The target is the RNA-binding protein Hfq from Alphaproteobacteria: MDSHNVQDVFLSHLHTKRTPVTVFLMNGIRLLGTIDSFDKFSLVLRRDRHSQIVYKHTISTIVPLTVVQLFERQGSPQQGRTLSLRS

The starting antibody Fv, numbered sequentially along each chain, is: VH: QVQLQESGPGLVKPSETLSVTCTVSGGSISSGLVDWGWIRQPPGKGLEWIGSIFNIVNPTYNPSLKSRVTISVDTSKNQFSLKLSSVTAADTAVYYCARGQWEDSDYPFIIEDSGFAHWGQGTLVTVSS VL: DIQMTQSPSTLSASVGDSVTITCRASQSVSNNLAWYQQKPGKAPKLLIYKASTLQSGVPSRFSGSGSGTEFTLTISSLQPDDFATYYCQQLYGYTYTFGQGTKLEIK

A model of the two together, with the target as the first chain:
Amino acid sequence: MDSHNVQDVFLSHLHTKRTPVTVFLMNGIRLLGTIDSFDKFSLVLRRDRHSQIVYKHTISTIVPLTVVQLFERQGSPQQGRTLSLRS
Amino acid sequence: QVQLQESGPGLVKPSETLSVTCTVSGGSISSGLVDWGWIRQPPGKGLEWIGSIFNIVNPTYNPSLKSRVTISVDTSKNQFSLKLSSVTAADTAVYYCARGQWEDSDYPFIIEDSGFAHWGQGTLVTVSS
Amino acid sequence: DIQMTQSPSTLSASVGDSVTITCRASQSVSNNLAWYQQKPGKAPKLLIYKASTLQSGVPSRFSGSGSGTEFTLTISSLQPDDFATYYCQQLYGYTYTFGQGTKLEIK
Repeated sequence: MDSHNVQDVFLSHLHTKRTPVTVFLMNGIRLLGTIDSFDKFSLVLRRDRHSQIVYKHTISTIVPLTVVQLFERQGSPQQGRTLSLRS
Repeated sequence: QVQLQESGPGLVKPSETLSVTCTVSGGSISSGLVDWGWIRQPPGKGLEWIGSIFNIVNPTYNPSLKSRVTISVDTSKNQFSLKLSSVTAADTAVYYCARGQWEDSDYPFIIEDSGFAHWGQGTLVTVSS
Repeated sequence: DIQMTQSPSTLSASVGDSVTITCRASQSVSNNLAWYQQKPGKAPKLLIYKASTLQSGVPSRFSGSGSGTEFTLTISSLQPDDFATYYCQQLYGYTYTFGQGTKLEIK
């Protein structure tokens, strides 16, 4: 798979850091949890002791609850490689 | 208790950009699960949702306005702002900022907006030559 | 885009009456509907959210019902303070939509 796949980079960071996310579905339903796992077609969302599969084609947007910086940005040297956690 | 106050220009010329800022006090703008919204009301008319920014990172906009609207956040000043470009007389309105909190639903994982429970007093912006 | 239609546009009633205002959505919004009260020169005040949940501090004579596409706000035993304009708002999708408002006037 292409290493420039923005989706895979984004999901991998969220999964690895266990960042809480809001998942906006195409029908306007909003889910809160962490990404426990994912593959080509789906992700598993976890909250407390519950897990739910969510199919990617039903997702409009995934919004982290903290700032996520996946790539180094112009004018913000070195900080672009680390996630900033804020509540 | 969280309080919101709008500050705006009062008068804007046609074709220019309208800018209104909401100052939040009594709580942090960076609190998660909060929707910061802009709503306007032309004199004598109903309410129109302009847009909101969820958790200070995810803006959504009224489709009829989205080509002209931007909502931004300045966490250092505990403020969020509205910019509306290319204004006309139809953009004359009282502009309100508002805060809505999202709550858990009866279903696991699902969160719901509990409506806008906190509002500023509103600021009139008139678009006139 | 979800359209919200309120009826009636204007409603006349007396203190002590019970009144009902309806709001209809162009497609299902589940229970994601709020009701607001607004008096002239003031910001709107949230009354009800999730179709039927009463906001803290709101008198129990206000109640909401409905789901899907049809919703009602009922005000029992009207008080002088209740004469105002009422708005519904859907909060289901990405975009929120207000109804056009219902003005409740003293008869």

All structures and mutation effects here are computed predictions, not measurements.

Q: The first mutant combines heavy-chain N55Y/F109P/I111E with light-chain Y94L. F109 nestles among target L31, L45, R46, R47, H50, S51 and Q52. The backbones of F109 and I111 hydrogen-bond to target L32 and R30, respectively, while Y94 touches F24 and N55 grazes P64 and L65. Is predicted binding stronger or weaker?

A: Much weaker, so the starting design remains the reference. No reliable pose emerges. Proline lacks a backbone NH and glutamate puts charge at a hydrophobic contact, so either could contribute.

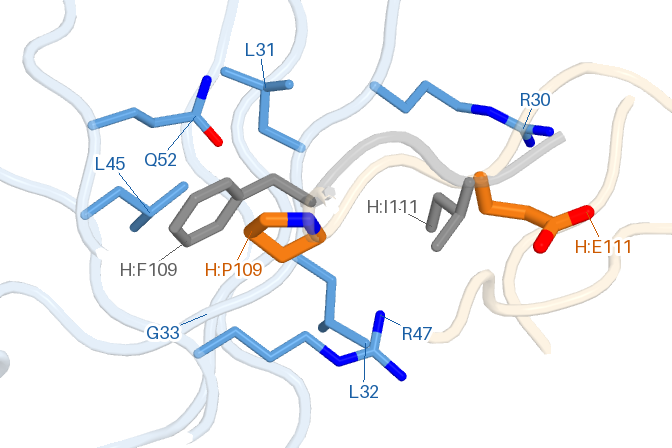
Heavy-chain F109P/I111E near target R30, L31, L32 and R47, with old side chains gray, new ones orange and target residues blue. Only one of the repeated predictions is pictured each time, with dashes for its possible hydrogen bonds; the text counts only contacts that most of the models share.

Q: Heavy-chain I56P changes a CDR-H2 residue with no consistent target contact. Keep, cut or indifferent?

A: Keep; predicted binding improves, and this becomes the reference. Proline makes no consistent contact either, but may help by stiffening the loop.

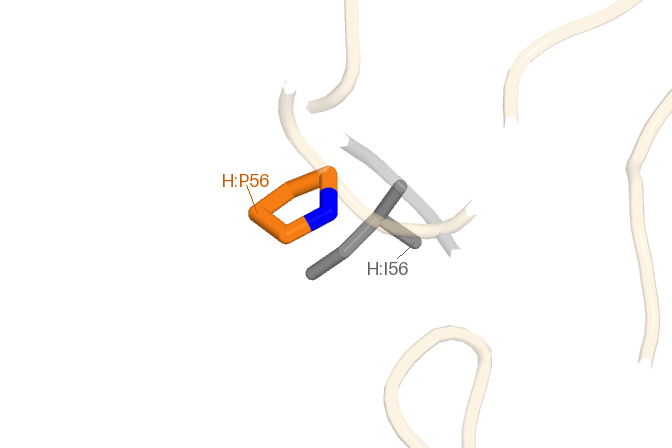
Heavy-chain I56P, with the old binder overlaid on the new pose and no target residue close enough to draw.

Q: Heavy-chain F109I replaces the ring nestled against target L31 and R47, and light-chain Y96I replaces a hydrogen-bond partner of target R30. Which way do they push predicted binding?

A: Sharply downward. I109 keeps its backbone bond but loses target L45, R46 and R47, and I96 loses steady contact. Light-chain Y94 also sheds contacts. New ones from heavy-chain D35 and P108 apparently cannot compensate.

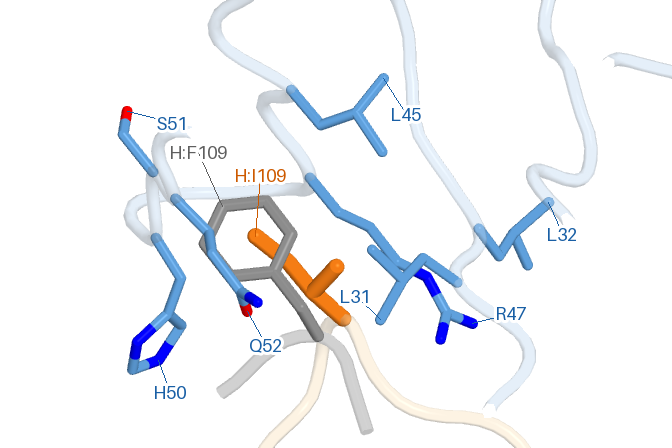
Heavy-chain F109I among target L31, L45, R47, H50 and Q52.

Q: Now take heavy-chain S30G/L33M with light-chain G93F/Y94D. S30 grazes target L65, L33 rests on L32 and L65, and G93's backbone bonds to R30. Y94 lies against F24, L25, G28 and R30, bonding to the L25 and I29 backbones. Is the set predicted to enhance affinity, reduce it or be neutral?

A: Reduce it, greatly, with no dependable pose. Crowding at 93 and losing the ring at 94 are plausible causes, though neither is isolated.

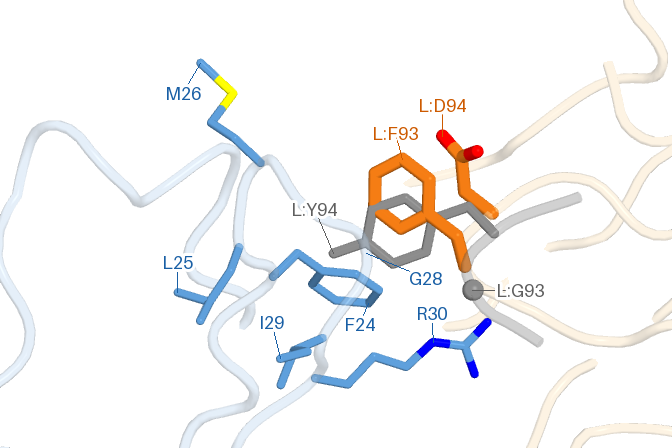
Light-chain G93F/Y94D beside target F24, L25, I29 and R30.

Q: Heavy-chain N58 touches target F24, and D104 forms a salt bridge with R47. Is N58K/D104Y a predicted upgrade?

A: Yes, and both enter the reference. K58 keeps F24 and adds a hydrogen bond to T61. Y104 trades the salt bridge for packing against L32 and R47 and a bond to L32's backbone. Heavy-chain P108 also engages R47 and H50. Either mutation could drive the gain.

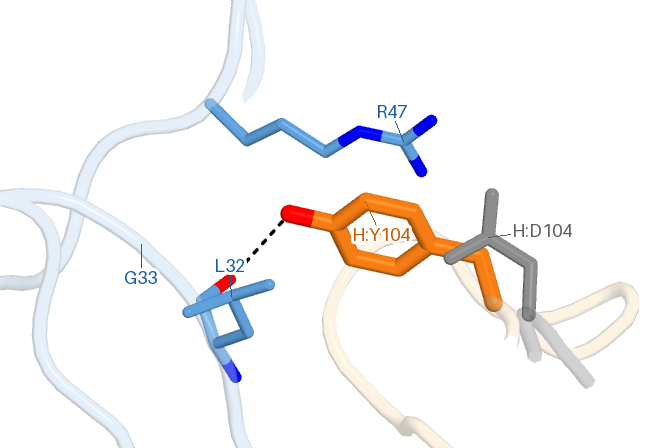
Heavy-chain D104Y beside target L32, G33 and R47.

Q: Heavy-chain N55L/Y104D/P108Y/F109L alters those Y104 and P108 contacts, the F109 ring, and N55, which touches target V63 and bonds to P64's backbone. Would it be expected to outcompete the reference?

A: No, it would likely lose badly. The complex cannot be placed with confidence, perhaps because three CDR-H3 contacts around R47 change together.

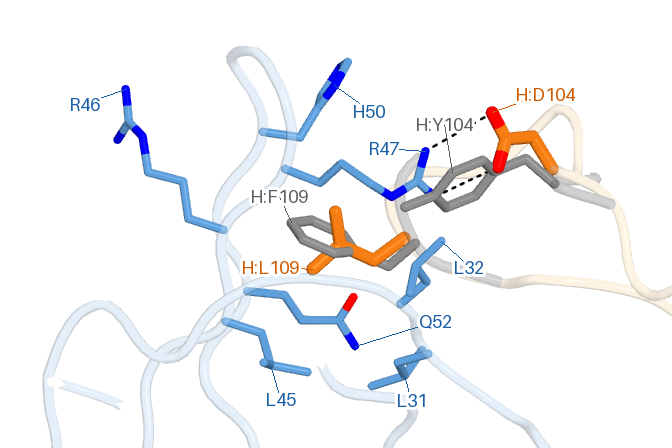
Heavy-chain Y104D/F109L near target L31, L32, R47 and H50.

Q: Heavy-chain Y104Q alone replaces the ring against target L32 and R47. Stronger or weaker predicted binding?

A: Far weaker. Glutamine touches and hydrogen-bonds to R47 but loses L32. It offers neither tyrosine's broad surface nor aspartate's charge, which may explain the drop.

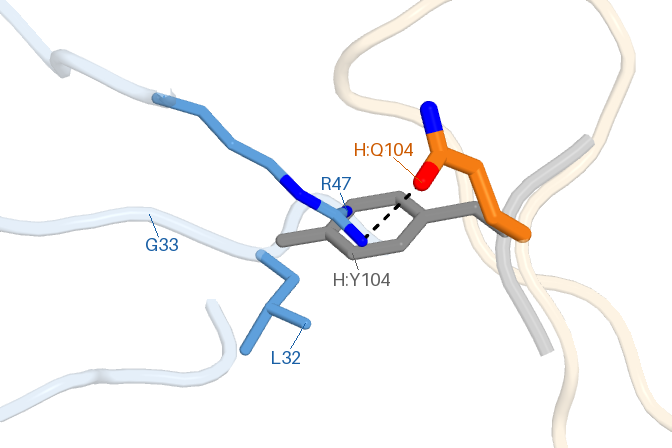
Heavy-chain Y104Q beside target L32, G33 and R47.

Q: Heavy-chain I111 sits against target R30 and L32, with a backbone bond to R30. What's the call on I111V?

A: Indifferent; predicted binding is flat, and the reference stands. Valine preserves all these contacts, so the extra carbon seems dispensable.

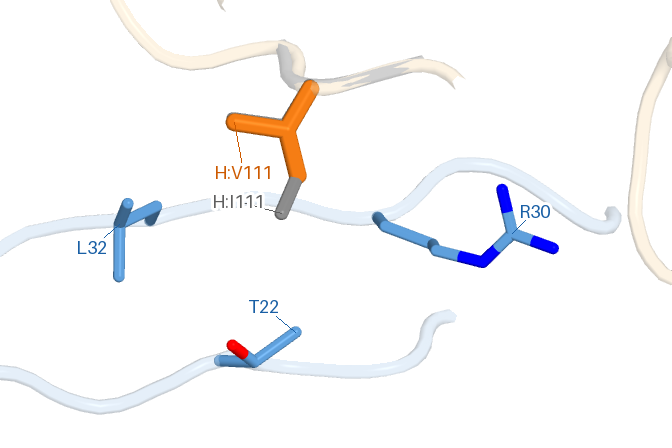
Heavy-chain I111V near target T22, R30 and L32.

Q: Heavy-chain Y107 only brushes target R47, and D113 brushes R30. Where does Y107D/D113P move predicted binding?

A: It stays about put, and the pair is not adopted. D107 skims R47 and Q52, P113 has no steady contact, and light-chain Y96 loses its R30 bond. Both mutated positions look peripheral.

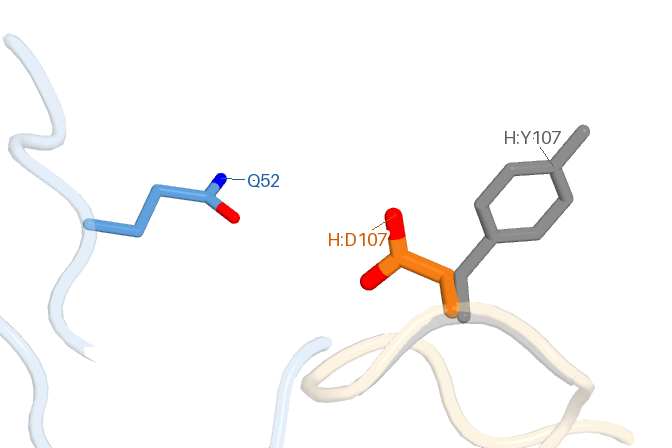
Heavy-chain Y107D near target Q52.

Q: Consider heavy-chain G32F/Y104D/I110L with light-chain Y94R. G32 has no regular contact, Y104 touches target L32 and R47, I110 touches I29, and Y94 spans F24 to R30. How would you categorise the predicted effect?

A: Strongly affinity-reducing. F32 reaches target V21, L32 and L65, D104 pairs with R47, and L110 keeps I29. But R94 moves to M26 and N27, the pose shifts, and light-chain G93 and Y96 lose their R30 bonds. That disrupted light-chain grip may outweigh the additions.

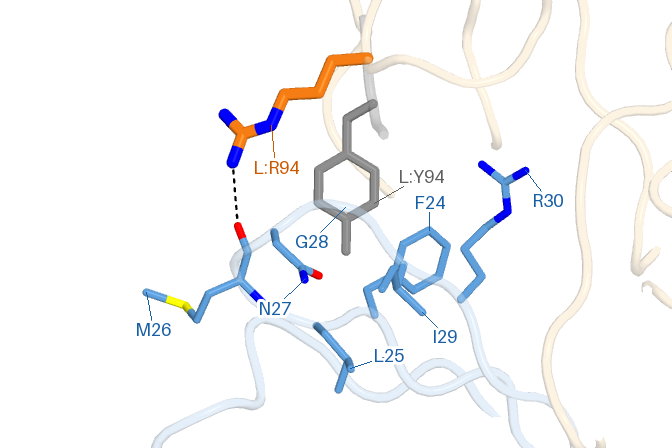
Light-chain Y94R near target F24, M26, N27 and R30.

Q: Heavy-chain F54 covers target T22, F24 and V63. Is heavy-chain F54I/Y104S/D113G with light-chain Y94E a predicted upgrade, given that it also changes the contacts at L32 and R47, R30, and the F24–R30 stretch?

A: No, a large downgrade. I54 retains only F24, S104 only bonds to R47, G113 loses contact, and E94 just skims F24 and S60. Heavy-chain W102 leaves F24 too. Removing three aromatic rings probably costs too much packing.

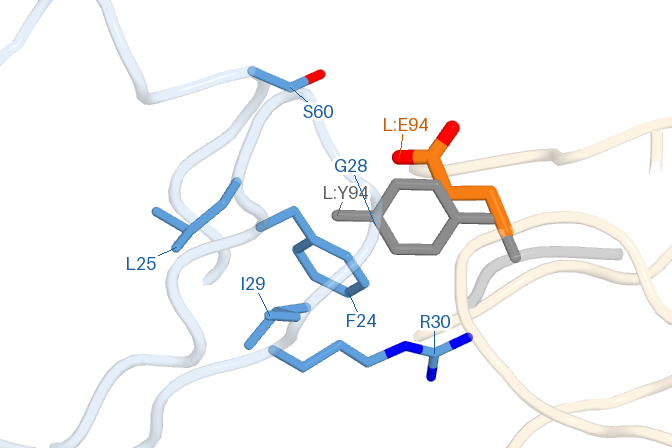
Light-chain Y94E near target F24, L25, R30 and S60.

Q: Heavy-chain W102 lies against target F24 and R30, and D113 grazes R30. Would W102Y/D113P be expected to beat the reference?

A: No, it would plausibly lose. Y102 keeps R30 and adds a hydrogen bond there, while P113 still grazes it. However, Y102 gives up F24 and Y104 loses its bond to L32's backbone, which may explain the decline.

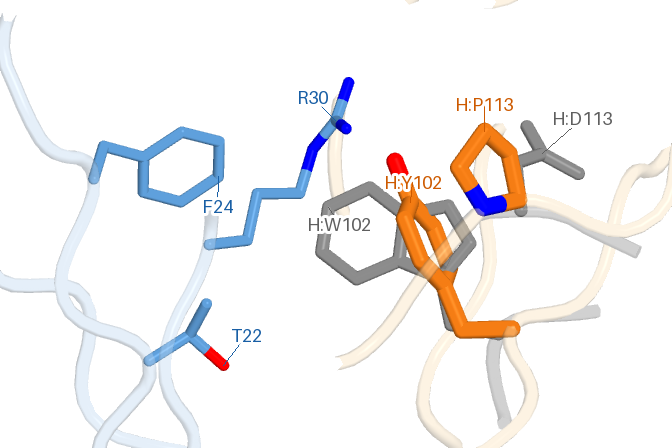
Heavy-chain W102Y/D113P near target T22, F24 and R30.

Q: Heavy-chain Q101D changes a residue with no lasting target contact. Is modelled binding stronger or weaker?

A: Neither; about equal, so Q101 stays. Aspartate finds no target partner either.

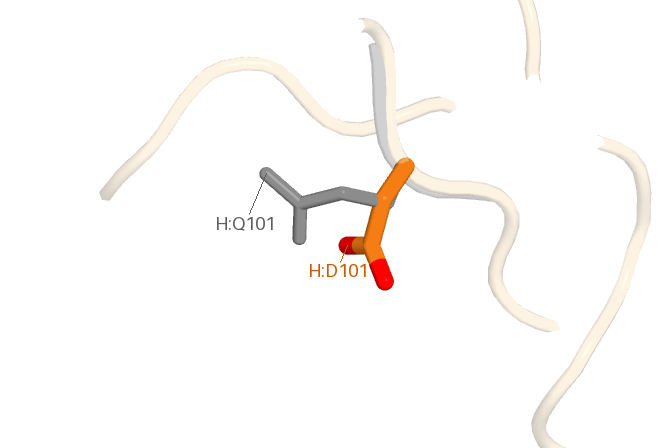
Heavy-chain Q101D, with no target residue close enough to draw.

Q: In heavy-chain P56N/K58V/W102L/Y104D, P56 has no steady contact, K58 meets target F24 and T61, W102 meets F24 and R30, and Y104 meets L32 and R47. Keep, cut or indifferent?

A: Cut; predicted binding worsens. N56 stays out of contact, V58 touches F24 and T61 without the hydrogen bond, and L102 keeps only R30. D104 regains its salt bridge, but P108 loses R47 and H50. Undoing the helpful proline may also contribute.

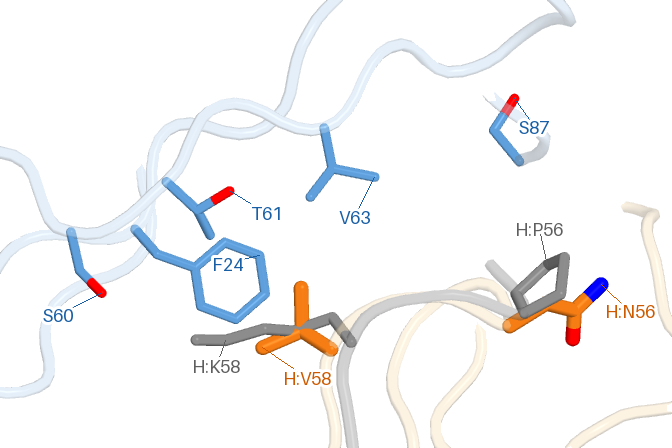
Heavy-chain P56N/K58V near target F24, T61 and V63.

Q: Heavy-chain W102Y/Y104D/Y107D/D113P changes the rings on target F24/R30 and L32/R47, plus two glancing contacts with R47 and R30. In which direction does predicted binding go?

A: Upward, and all four join the reference. Y102 touches and hydrogen-bonds to R30, D104 salt-bridges R47, and K58 adds packing against T61. D107 has no steady contact, and P113 grazes R30.

W102Y/D113P was unfavorable alone and Y107D/D113P was neutral, so context matters. Perhaps Y102 suits a loop held by D104's salt bridge better than one relying on Y104's backbone contact, but no single mutation can take the credit.

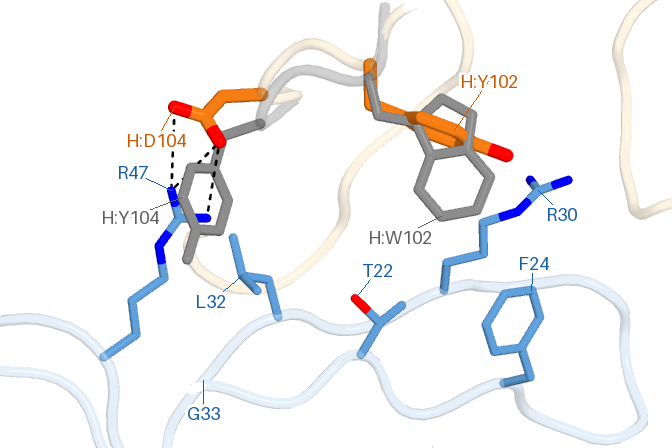
Heavy-chain W102Y/Y104D near target F24, R30, L32 and R47.

Q: Take heavy-chain L33I/P56L/V57T with light-chain Y96W. L33 rests on target L32 and L65, P56 skims V63 and P64, V57 skims T82, and Y96 bonds to R30. Is the predicted effect affinity-enhancing, reducing or neutral?

A: Roughly neutral, so the reference stands. I33 keeps both contacts, L56 loses touch, T57 grazes V63, and W96 only brushes R30. A bond gained between heavy-chain N55 and P64's backbone may offset the losses.

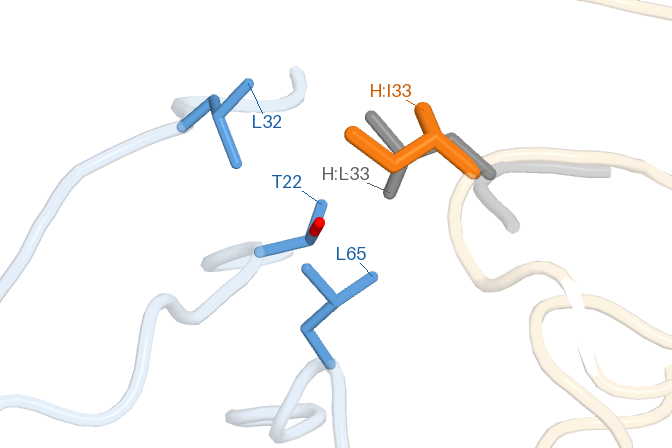
Heavy-chain L33I beside target T22, L32 and L65.

The best design carries heavy-chain I56P/N58K/W102Y/Y107D/D113P, with D104 restored and the light chain unchanged. Its interface is confidently modelled, and it is predicted to bind far better than the start: VH: QVQLQESGPGLVKPSETLSVTCTVSGGSISSGLVDWGWIRQPPGKGLEWIGSIFNPVKPTYNPSLKSRVTISVDTSKNQFSLKLSSVTAADTAVYYCARGQYEDSDDPFIIEPSGFAHWGQGTLVTVSS VL: DIQMTQSPSTLSASVGDSVTITCRASQSVSNNLAWYQQKPGKAPKLLIYKASTLQSGVPSRFSGSGSGTEFTLTISSLQPDDFATYYCQQLYGYTYTFGQGTKLEIK

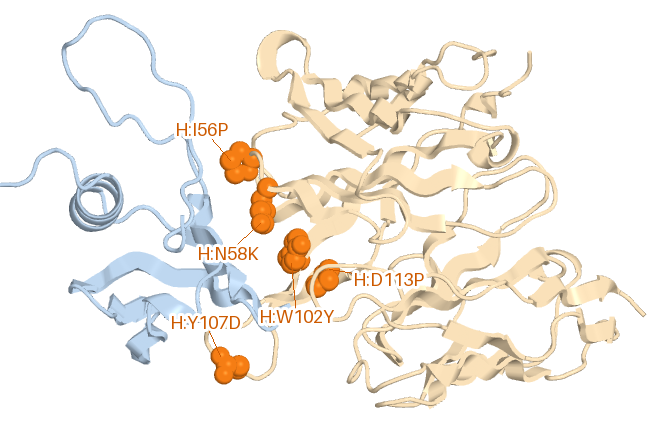
The final complex, with the target pale blue, the binder pale orange and side chains that differ from the start as orange spheres.

The predictions favor a CDR-H3 that pairs with the target's R30–L32 strand through the backbones of heavy-chain F109 and I111, with phenylalanine at 109 and isoleucine or valine at 111. Around target F24, they favor aromatic heavy-chain F54 and light-chain Y94, with heavy-chain K58 reaching T61. Heavy-chain 33 appears to accept leucine or isoleucine, and proline at 56 helps despite little direct contact.

Target R30 takes hydrogen bonds from heavy-chain Y102 and light-chain G93 and Y96. Target R47 suits aspartate or tyrosine at heavy-chain 104, depending on the surrounding loop, and the best design pairs D104 with Y102. Heavy-chain 101, 107 and 113 look more forgiving.

The predictions argue against glutamine at heavy-chain 104 and against replacing heavy-chain F109 or light-chain Y94. Every mutant lacking either ring fares far worse, though each carries other mutations too.